Q: What is the target, and where is its site?

A: It is an SCP2 sterol-binding domain-containing protein from Streptomyces, possibly just one domain of it. The site spans a helical patch and an exposed strand. All structures here are modeled, so every binding effect is a prediction, not a measurement.

Q: Here is the target sequence: MQTIEQAVHRWDAESVTAAPDPFEPAFAADAVAQTFEVMVPARRGWKPAPAGTGERYRFRRTDGPESWTVEFTGDEVRLEPGGTGPVAVEAAGTASDLTLFLWQRLPATGLEVTGDPALLDHWFTLVPPA

And here is the starting nanobody, numbered sequentially: QVQLQESGGGLVQPGGSLRLSCAASGSTSLITSTGWYRQDPGKGRELVALITNGGGTKYAGSVKGRFTISRDNAKNTVYLEMSSLKPEDTAVYYCNAEIRKPFGFVLSFWGQGTQVTVSS

The two are predicted to dock like this:
């Protein structure tokens, strides 16, 4: 069993010499979920982050059935697995690519983006990197 | 990893009664609150009633005194007892369960909805 940090470290080490292998799909899907459930609240609690103004994101896995809807309102972050309804931006990709995007190893251009791409870039203001 | 299944909707005359059920499965012990929301076409979902783990309840003003939310922990099921139903109660009713975590994080799960229609 592999943690997200160990997987990203492997990715970084492999990138020095070649294009790294994607994360295993089931692991990657769990990694996306864990990123929202663990990393997002930790980063917002550790670093100053702006209050949400109702920013609503969807991340959709293309190599499996999962999607995640995340909304920022005030100091609250709401995660709706499989959530529906309108969003300001949707980013779609394999679970591995979604993980890599959320951990800043894949740019937004590596994902299929619909809606407001500037709001997708704003994610890292709402969820400050380490 | 919480799945919610609503049931109990249907067609009822004004003044009638219905009981909605929301059966939860998965990581149900982590749920901190469960609620019922309703939605008209083209509008957002509005809170109808909420019950917390501690048994605290909250009701929308329009349903207070007519609707009762309750929980059966043995069945992992939350009920909405609706009485004195009015045509304006017609909506799709959705069950929502939340797991509240530190730092304002809320994990929120929705059911598929059940139609309630009140008409003569």
């Amino acid at each position: 069993m592999q943690t997200i940090e160990q997987a990203v470290h492997r990715w970084d080490a492999e990138s020095v010499t070649a294009a790294p292998d994607p994360f295993e799909p089931a692991f990657a899907a769990d990694a996306v979920a864990q990123t929202f459930e663990v990393m997002v609240p930790a980063r917002r609690g550790w670093k100053p982050a702006p209050a949400g103004t109702g920013e609503r994101y969807r991340f959709r896995r293309t190599d499996g059935p999962e999607s995640w809807t995340v909304e920022f309102t005030g100091d609250e972050v709401r995660l709706e697995p499989g959530g529906t309804g309108p969003v300001a931006v949707e980013a779609a990709g394999t679970a591995s690519d979604l993980t890599l995007f959320l951990w800043q190893r894949l740019p937004a251009t590596g994902l299929e983006v619909t809606g407001d791409p500037a709001l997708l870039d704003h994610w890292f203001t709402l969820v400050p990197p380490a | 990893q919480v799945q919610l299944q609503e049931s109990g909707g249907g067609l009822v005359q004004p003044g009638g009664s219905l009981r909605l059920s929301c059966a939860a499965s998965g990581s149900t012990s982590l749920i901190t609150s469960t609620g019922w929301y309703r939605q008209d076409p083209g509008k957002g979902r509005e809170l109808v009633a909420l019950i917390t783990n501690g048994g605290g309840t909250k009701y929308a003003g329009s349903v207070k005194g007519r609707f009762t939310i309750s929980r059966d922990n043995a069945k992992n099921t939350v009920y909405l007892e609706m009485s004195s139903l009015k045509p304006e109660d017609t909506a799709v009713y959705y069950c929502n369960a939340e797991i509240r975590k530190p730092f304002g994080f809320v994990l929120s799960f929705w059911g598929q909805g059940t139609q309630v229609t009140v008409s003569s």

How do they meet?

A: Mostly through the binder's CDR3. Its G104, V106 and S108 form backbone hydrogen bonds along the target strand at V77 and L79. Its F105 rests against target F36, E37, P41, V77 and L79, while its E98, R100 and K101 form salt bridges with target R78, E76 and E37, respectively. Each candidate is built on and compared with the template, the best design so far.

Q: Do G to H at position 104, L to E at 107 and S to L at 108 reduce the binder's affinity?

A: Yes, predicted affinity falls sharply, and no reliable pose emerges. Binder L107 lay against target L79 and P81, a nonpolar surface that probably suits a charged glutamate poorly, though any of these replacements could be responsible.

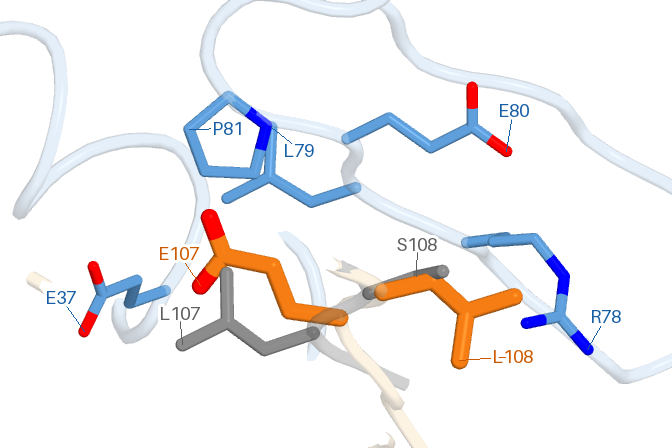
Replacements at 107 and 108 overlaid on the template's pose near target R78 to P81, with old side chains gray, new ones orange and target residues blue. These views use one predicted model apiece and draw its polar contacts as dashes; the description keeps to bonds found in a majority of the models.

Q: Do F to W at position 103, G to L at 104 and F to S at 105 leave binding intact?

A: No, modeled binding is severely impaired, with no dependable placement. Binder F103 touched target P41, and F105 filled the space between helix and strand. Small, polar serine plausibly leaves that space uncovered.

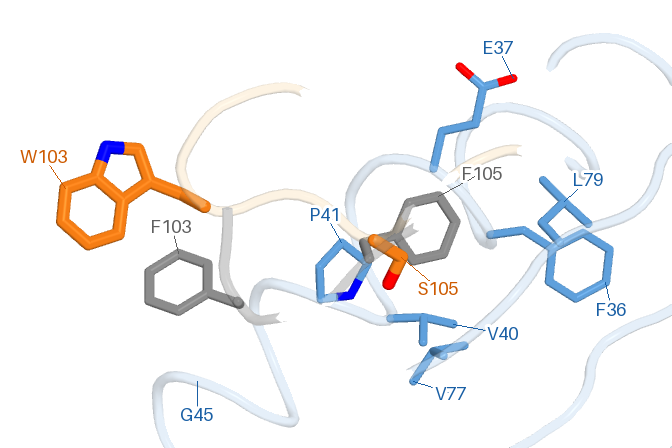
W103 and S105 overlaid on the template's pose near target F36, E37 and P41.

Q: I only have budget for improvements. Do E to Y at position 98, F to I at 105 and L to F at 107 qualify?

A: They don't; predicted binding drops steeply and the pose is uncertain. Tyrosine cannot keep E98's salt bridge to target R78, and the other replacements reshape nonpolar side chains that met target L79. Their effects cannot be separated.

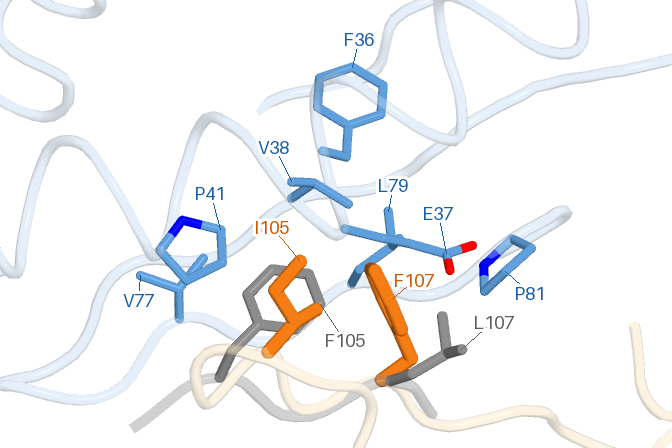
I105 and F107 overlaid on the template's pose near target P41, L79 and P81.

Q: What do G to D at position 104 and F to L at 105 do to the strength of the complex?

A: Nothing notable is predicted, so the template stays. Binder D104 keeps the backbone bond to target V77 but sits against the like-charged target D75. L105 retains target E37, P41 and V77 while losing F36 and L79, and binder K101 loses its salt bridge. Neither glycine nor an aromatic ring seems essential here.

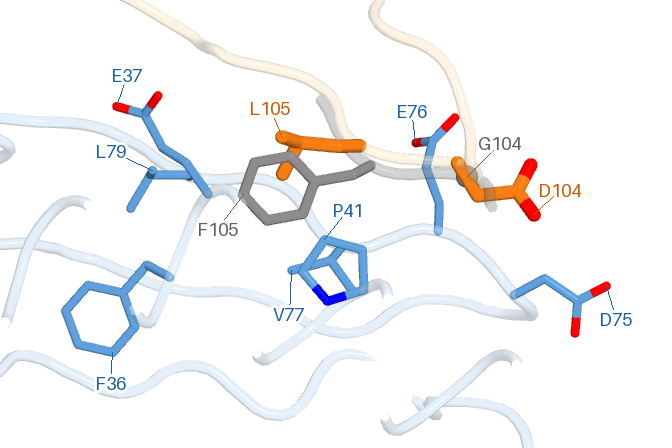
D104 and L105 near target P41, D75 and V77.

Q: Do K to E at position 101, G to M at 104 and L to F at 107 reduce affinity?

A: Yes, the expected loss is large, and the binder finds no convincing pose. Reversing K101's charge could turn attraction to target E37 into repulsion, although the added bulk at 104 and 107 may also matter.

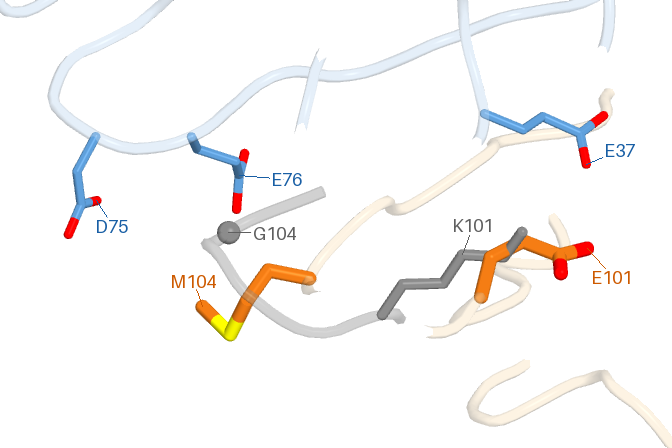
E101 and M104 overlaid on the template's pose near target E37, D75 and E76.

Q: Do E to R at position 98 and G to Y at 104 leave binding intact?

A: No, predicted binding is far poorer, without a trustworthy pose. Arginine replaces target R78's acidic partner with a like charge, a likely liability. Tyrosine also adds a ring where the binder met target V77 through backbone alone.

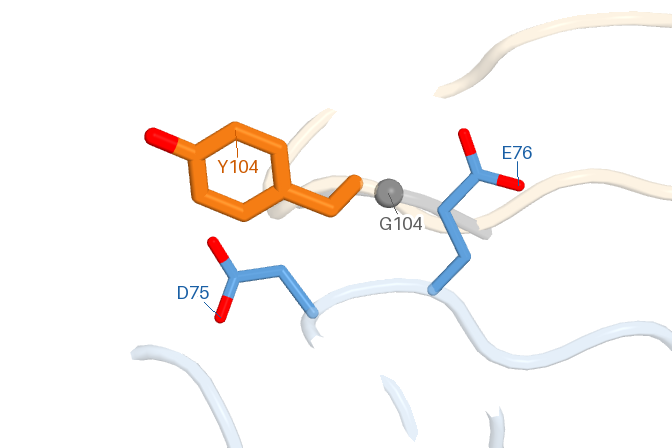
Y104 near target D75 and E76.

Q: Do G to I at position 104, F to L at 105 and L to Q at 107 earn a place in my budget?

A: They don't; computed binding goes far down, leaving the placement unresolved. L105 was tolerated earlier, so suspicion falls on branched isoleucine at the backbone pairing with target V77, or polar glutamine over target L79 and P81.

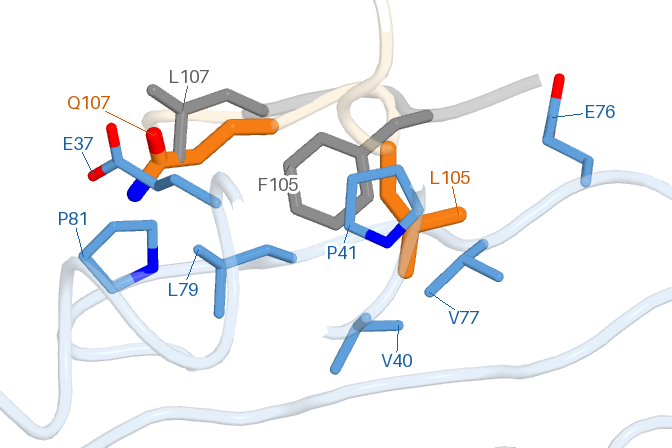
L105 and Q107 overlaid on the template's pose near target P41, L79 and P81.

Q: What do F to Y at position 105, V to F at 106 and L to Y at 107 do to the complex?

A: They weaken it greatly in the model, which settles on no firm pose. The original residues ran along target V77 to P81. Consecutive rings may crowd that strand, and the tyrosines bring hydroxyls to largely nonpolar contacts.

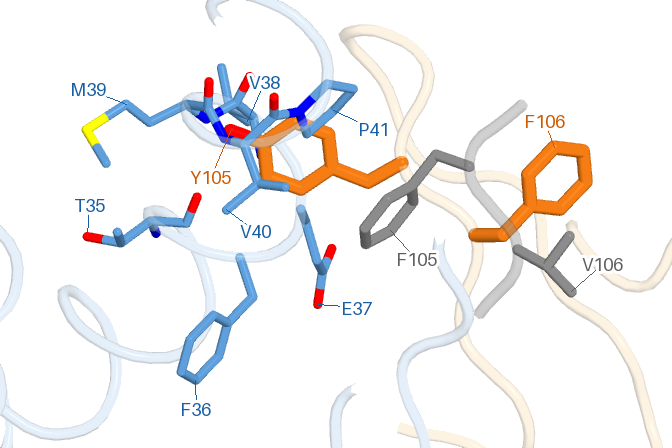
Y105 and F106 overlaid on the template's pose near target F36, E37 and P41.

Q: Do K to G at position 101, F to Y at 105 and V to E at 106 reduce affinity?

A: Yes, predicted affinity drops heavily, with no credible pose. Glycine removes the bridge to target E37, and glutamate replaces the valine that leaned on target R78. Tyrosine at 105 may again fit badly, but it is not tested alone.

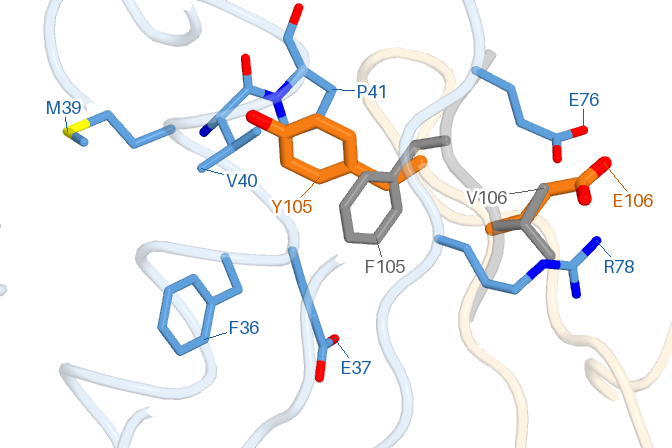
Y105 and E106 overlaid on the template's pose near target P41, E76 and R78.

Q: Do K to W at position 101, S to A at 108 and F to L at 109 leave binding intact?

A: No, modeled binding suffers badly, and the arrangement is uncertain. The original side chains met target E37, R78 and P81, respectively. Alanine could still make the backbone bond to target L79, and the contacts don't identify a cause.

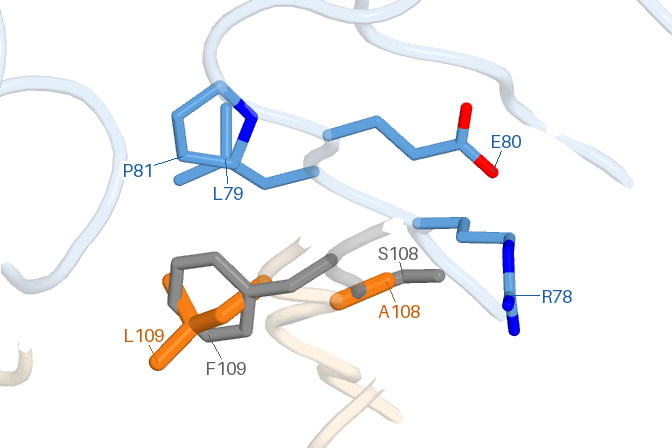
A108 and L109 near target R78 to P81.

Q: Do G to H at position 104 and S to H at 108 qualify as an improvement?

A: They don't; predicted binding goes down. Both keep their backbone bonds, H104 gains a hydrogen bond to target D75, and H108 reaches target E80 as well as R78. However, R78 loses its bridge to binder E98 and its contact with binder V106, suggesting that the larger residue at 108 displaces it.

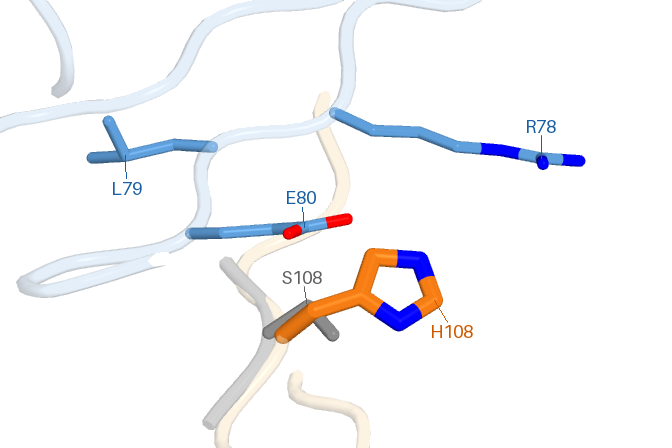
H108 near target R78, L79 and E80.

Q: What do F to L at position 105 and V to I at 106 do to the strength of the complex?

A: They are predicted to strengthen it, and this candidate becomes the template. Binder I106 keeps valine's backbone bonds and its contact with target R78, and extends to target E76. L105 now touches only target E37 and P41, and binder K101's bridge disappears. Isoleucine's strand-friendly shape and extra carbon may explain the gain, but it is not isolated.

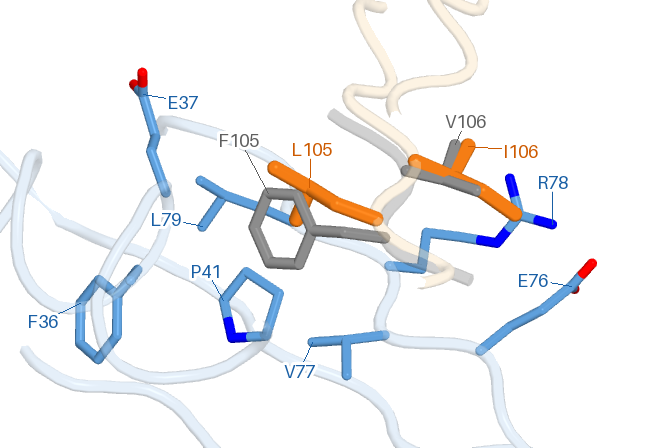
L105 and I106 near target E37, P41, E76 and R78.

Q: Do I to F at position 106, L to I at 107 and S to L at 108 reduce affinity?

A: Yes, predicted affinity is lower. Binder I107 adds target E37 and P81, and L108 adds target E80, but F106 loses target R78. The salt bridges from binder E98 and R100 both vanish. As with histidine at 108, extra bulk may disturb the charge pairing.

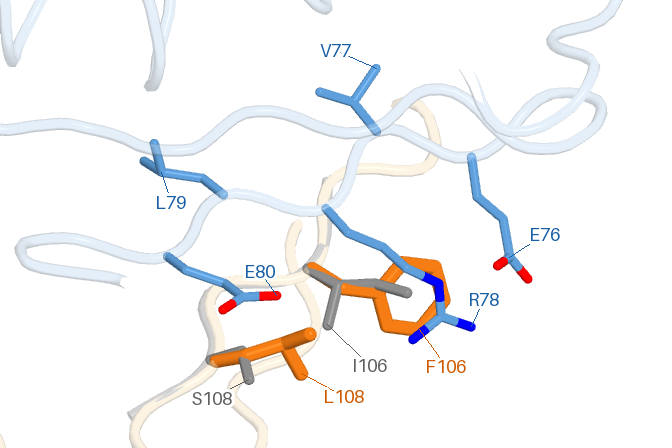
F106 and L108 near target E76, R78 and E80.

Q: Do T to D at position 32, T to D at 52 and F to R at 103 leave binding intact?

A: Yes, and modeled binding improves, making this the template. Binder R103 keeps phenylalanine's contact with target P41 and adds A42, perhaps by laying its long chain along the helix. Positions 32 and 52, in CDR1 and CDR2, make no lasting target contact before or after, so any contribution from them is unexplained.

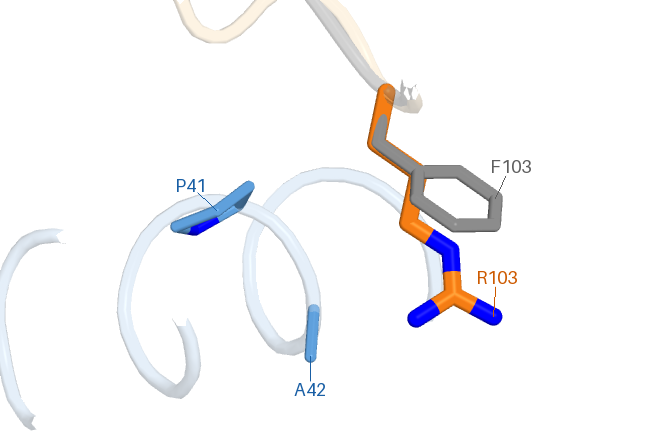
R103 near target P41 and A42.

Q: Do R to S at position 103 and L to Q at 105 qualify for my budget?

A: They don't; expected binding falls sharply, with no secure pose. Both original side chains covered target P41. Shortening one and making the other polar probably weakens the hold on the helix.

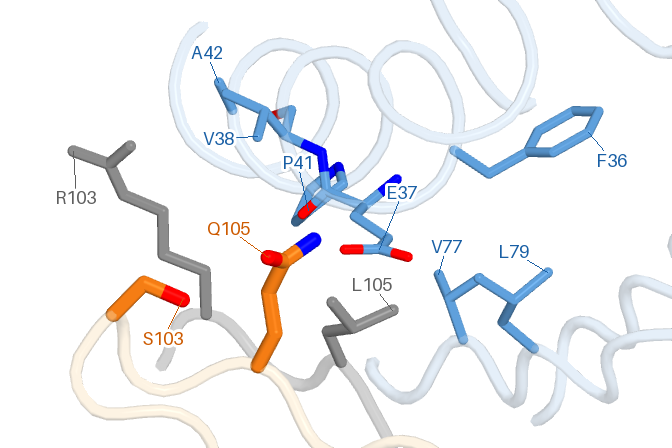
S103 and Q105 overlaid on the template's pose near target E37, P41 and A42.

Q: What do I to V at position 106 and F to I at 109 do to the complex?

A: They weaken it, by prediction. Binder V106 still meets target E76 and R78, and I109 still meets target P81. Binder K101 regains its bridge, L107 regains target P81, and S108 shifts from target R78 to E80, which binder W110 loses. These exchanges don't clearly explain the decline, though smaller side chains may fit less snugly.

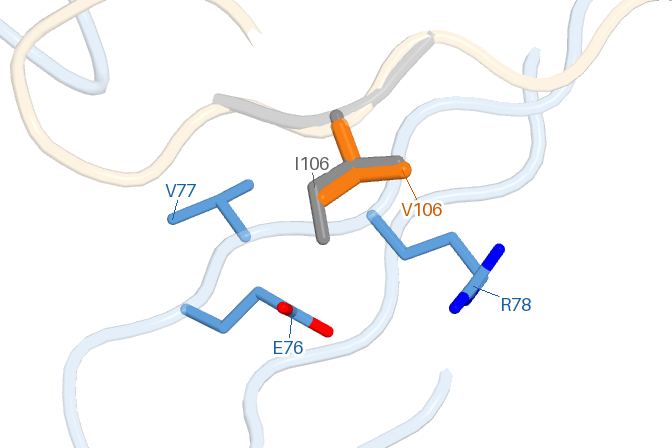
V106 near target E76, V77 and R78.

Q: Which design comes out best overall?

A: The one carrying T to D at positions 32 and 52, F to R at 103, F to L at 105 and V to I at 106. Its predicted binding is far better than the start's, and its interface is confidently modeled.

Its sequence is: QVQLQESGGGLVQPGGSLRLSCAASGSTSLIDSTGWYRQDPGKGRELVALIDNGGGTKYAGSVKGRFTISRDNAKNTVYLEMSSLKPEDTAVYYCNAEIRKPRGLILSFWGQGTQVTVSS

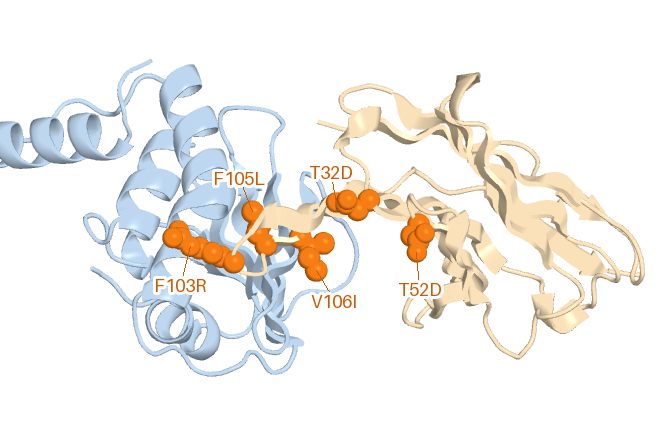
The final complex, with the target pale blue, the binder pale orange and the replaced side chains as orange spheres.

Q: What does this target want from a binder?

A: The predictions favor a CDR3 that pairs with target V77 and L79 through the backbone at 104, 106 and 108. Around that strand, they favor acidic E98 facing target R78, basic R100 facing target E76, a branched nonpolar residue such as isoleucine at 106, and small serine at 108. Glycine serves at 104, although aspartate is tolerated.

On the helix, they favor a long side chain at 103 and leucine at 105, covering target P41. Binder L107, F109 and W110 complete the interface against target L79, P81 and E80, respectively. K101's salt bridge appears dispensable.

The predictions disfavor bulk at 108, polar residues at 105 or 107, and losing the acid at 98. Because replacements always come in groups, these preferences are inferences rather than isolated effects.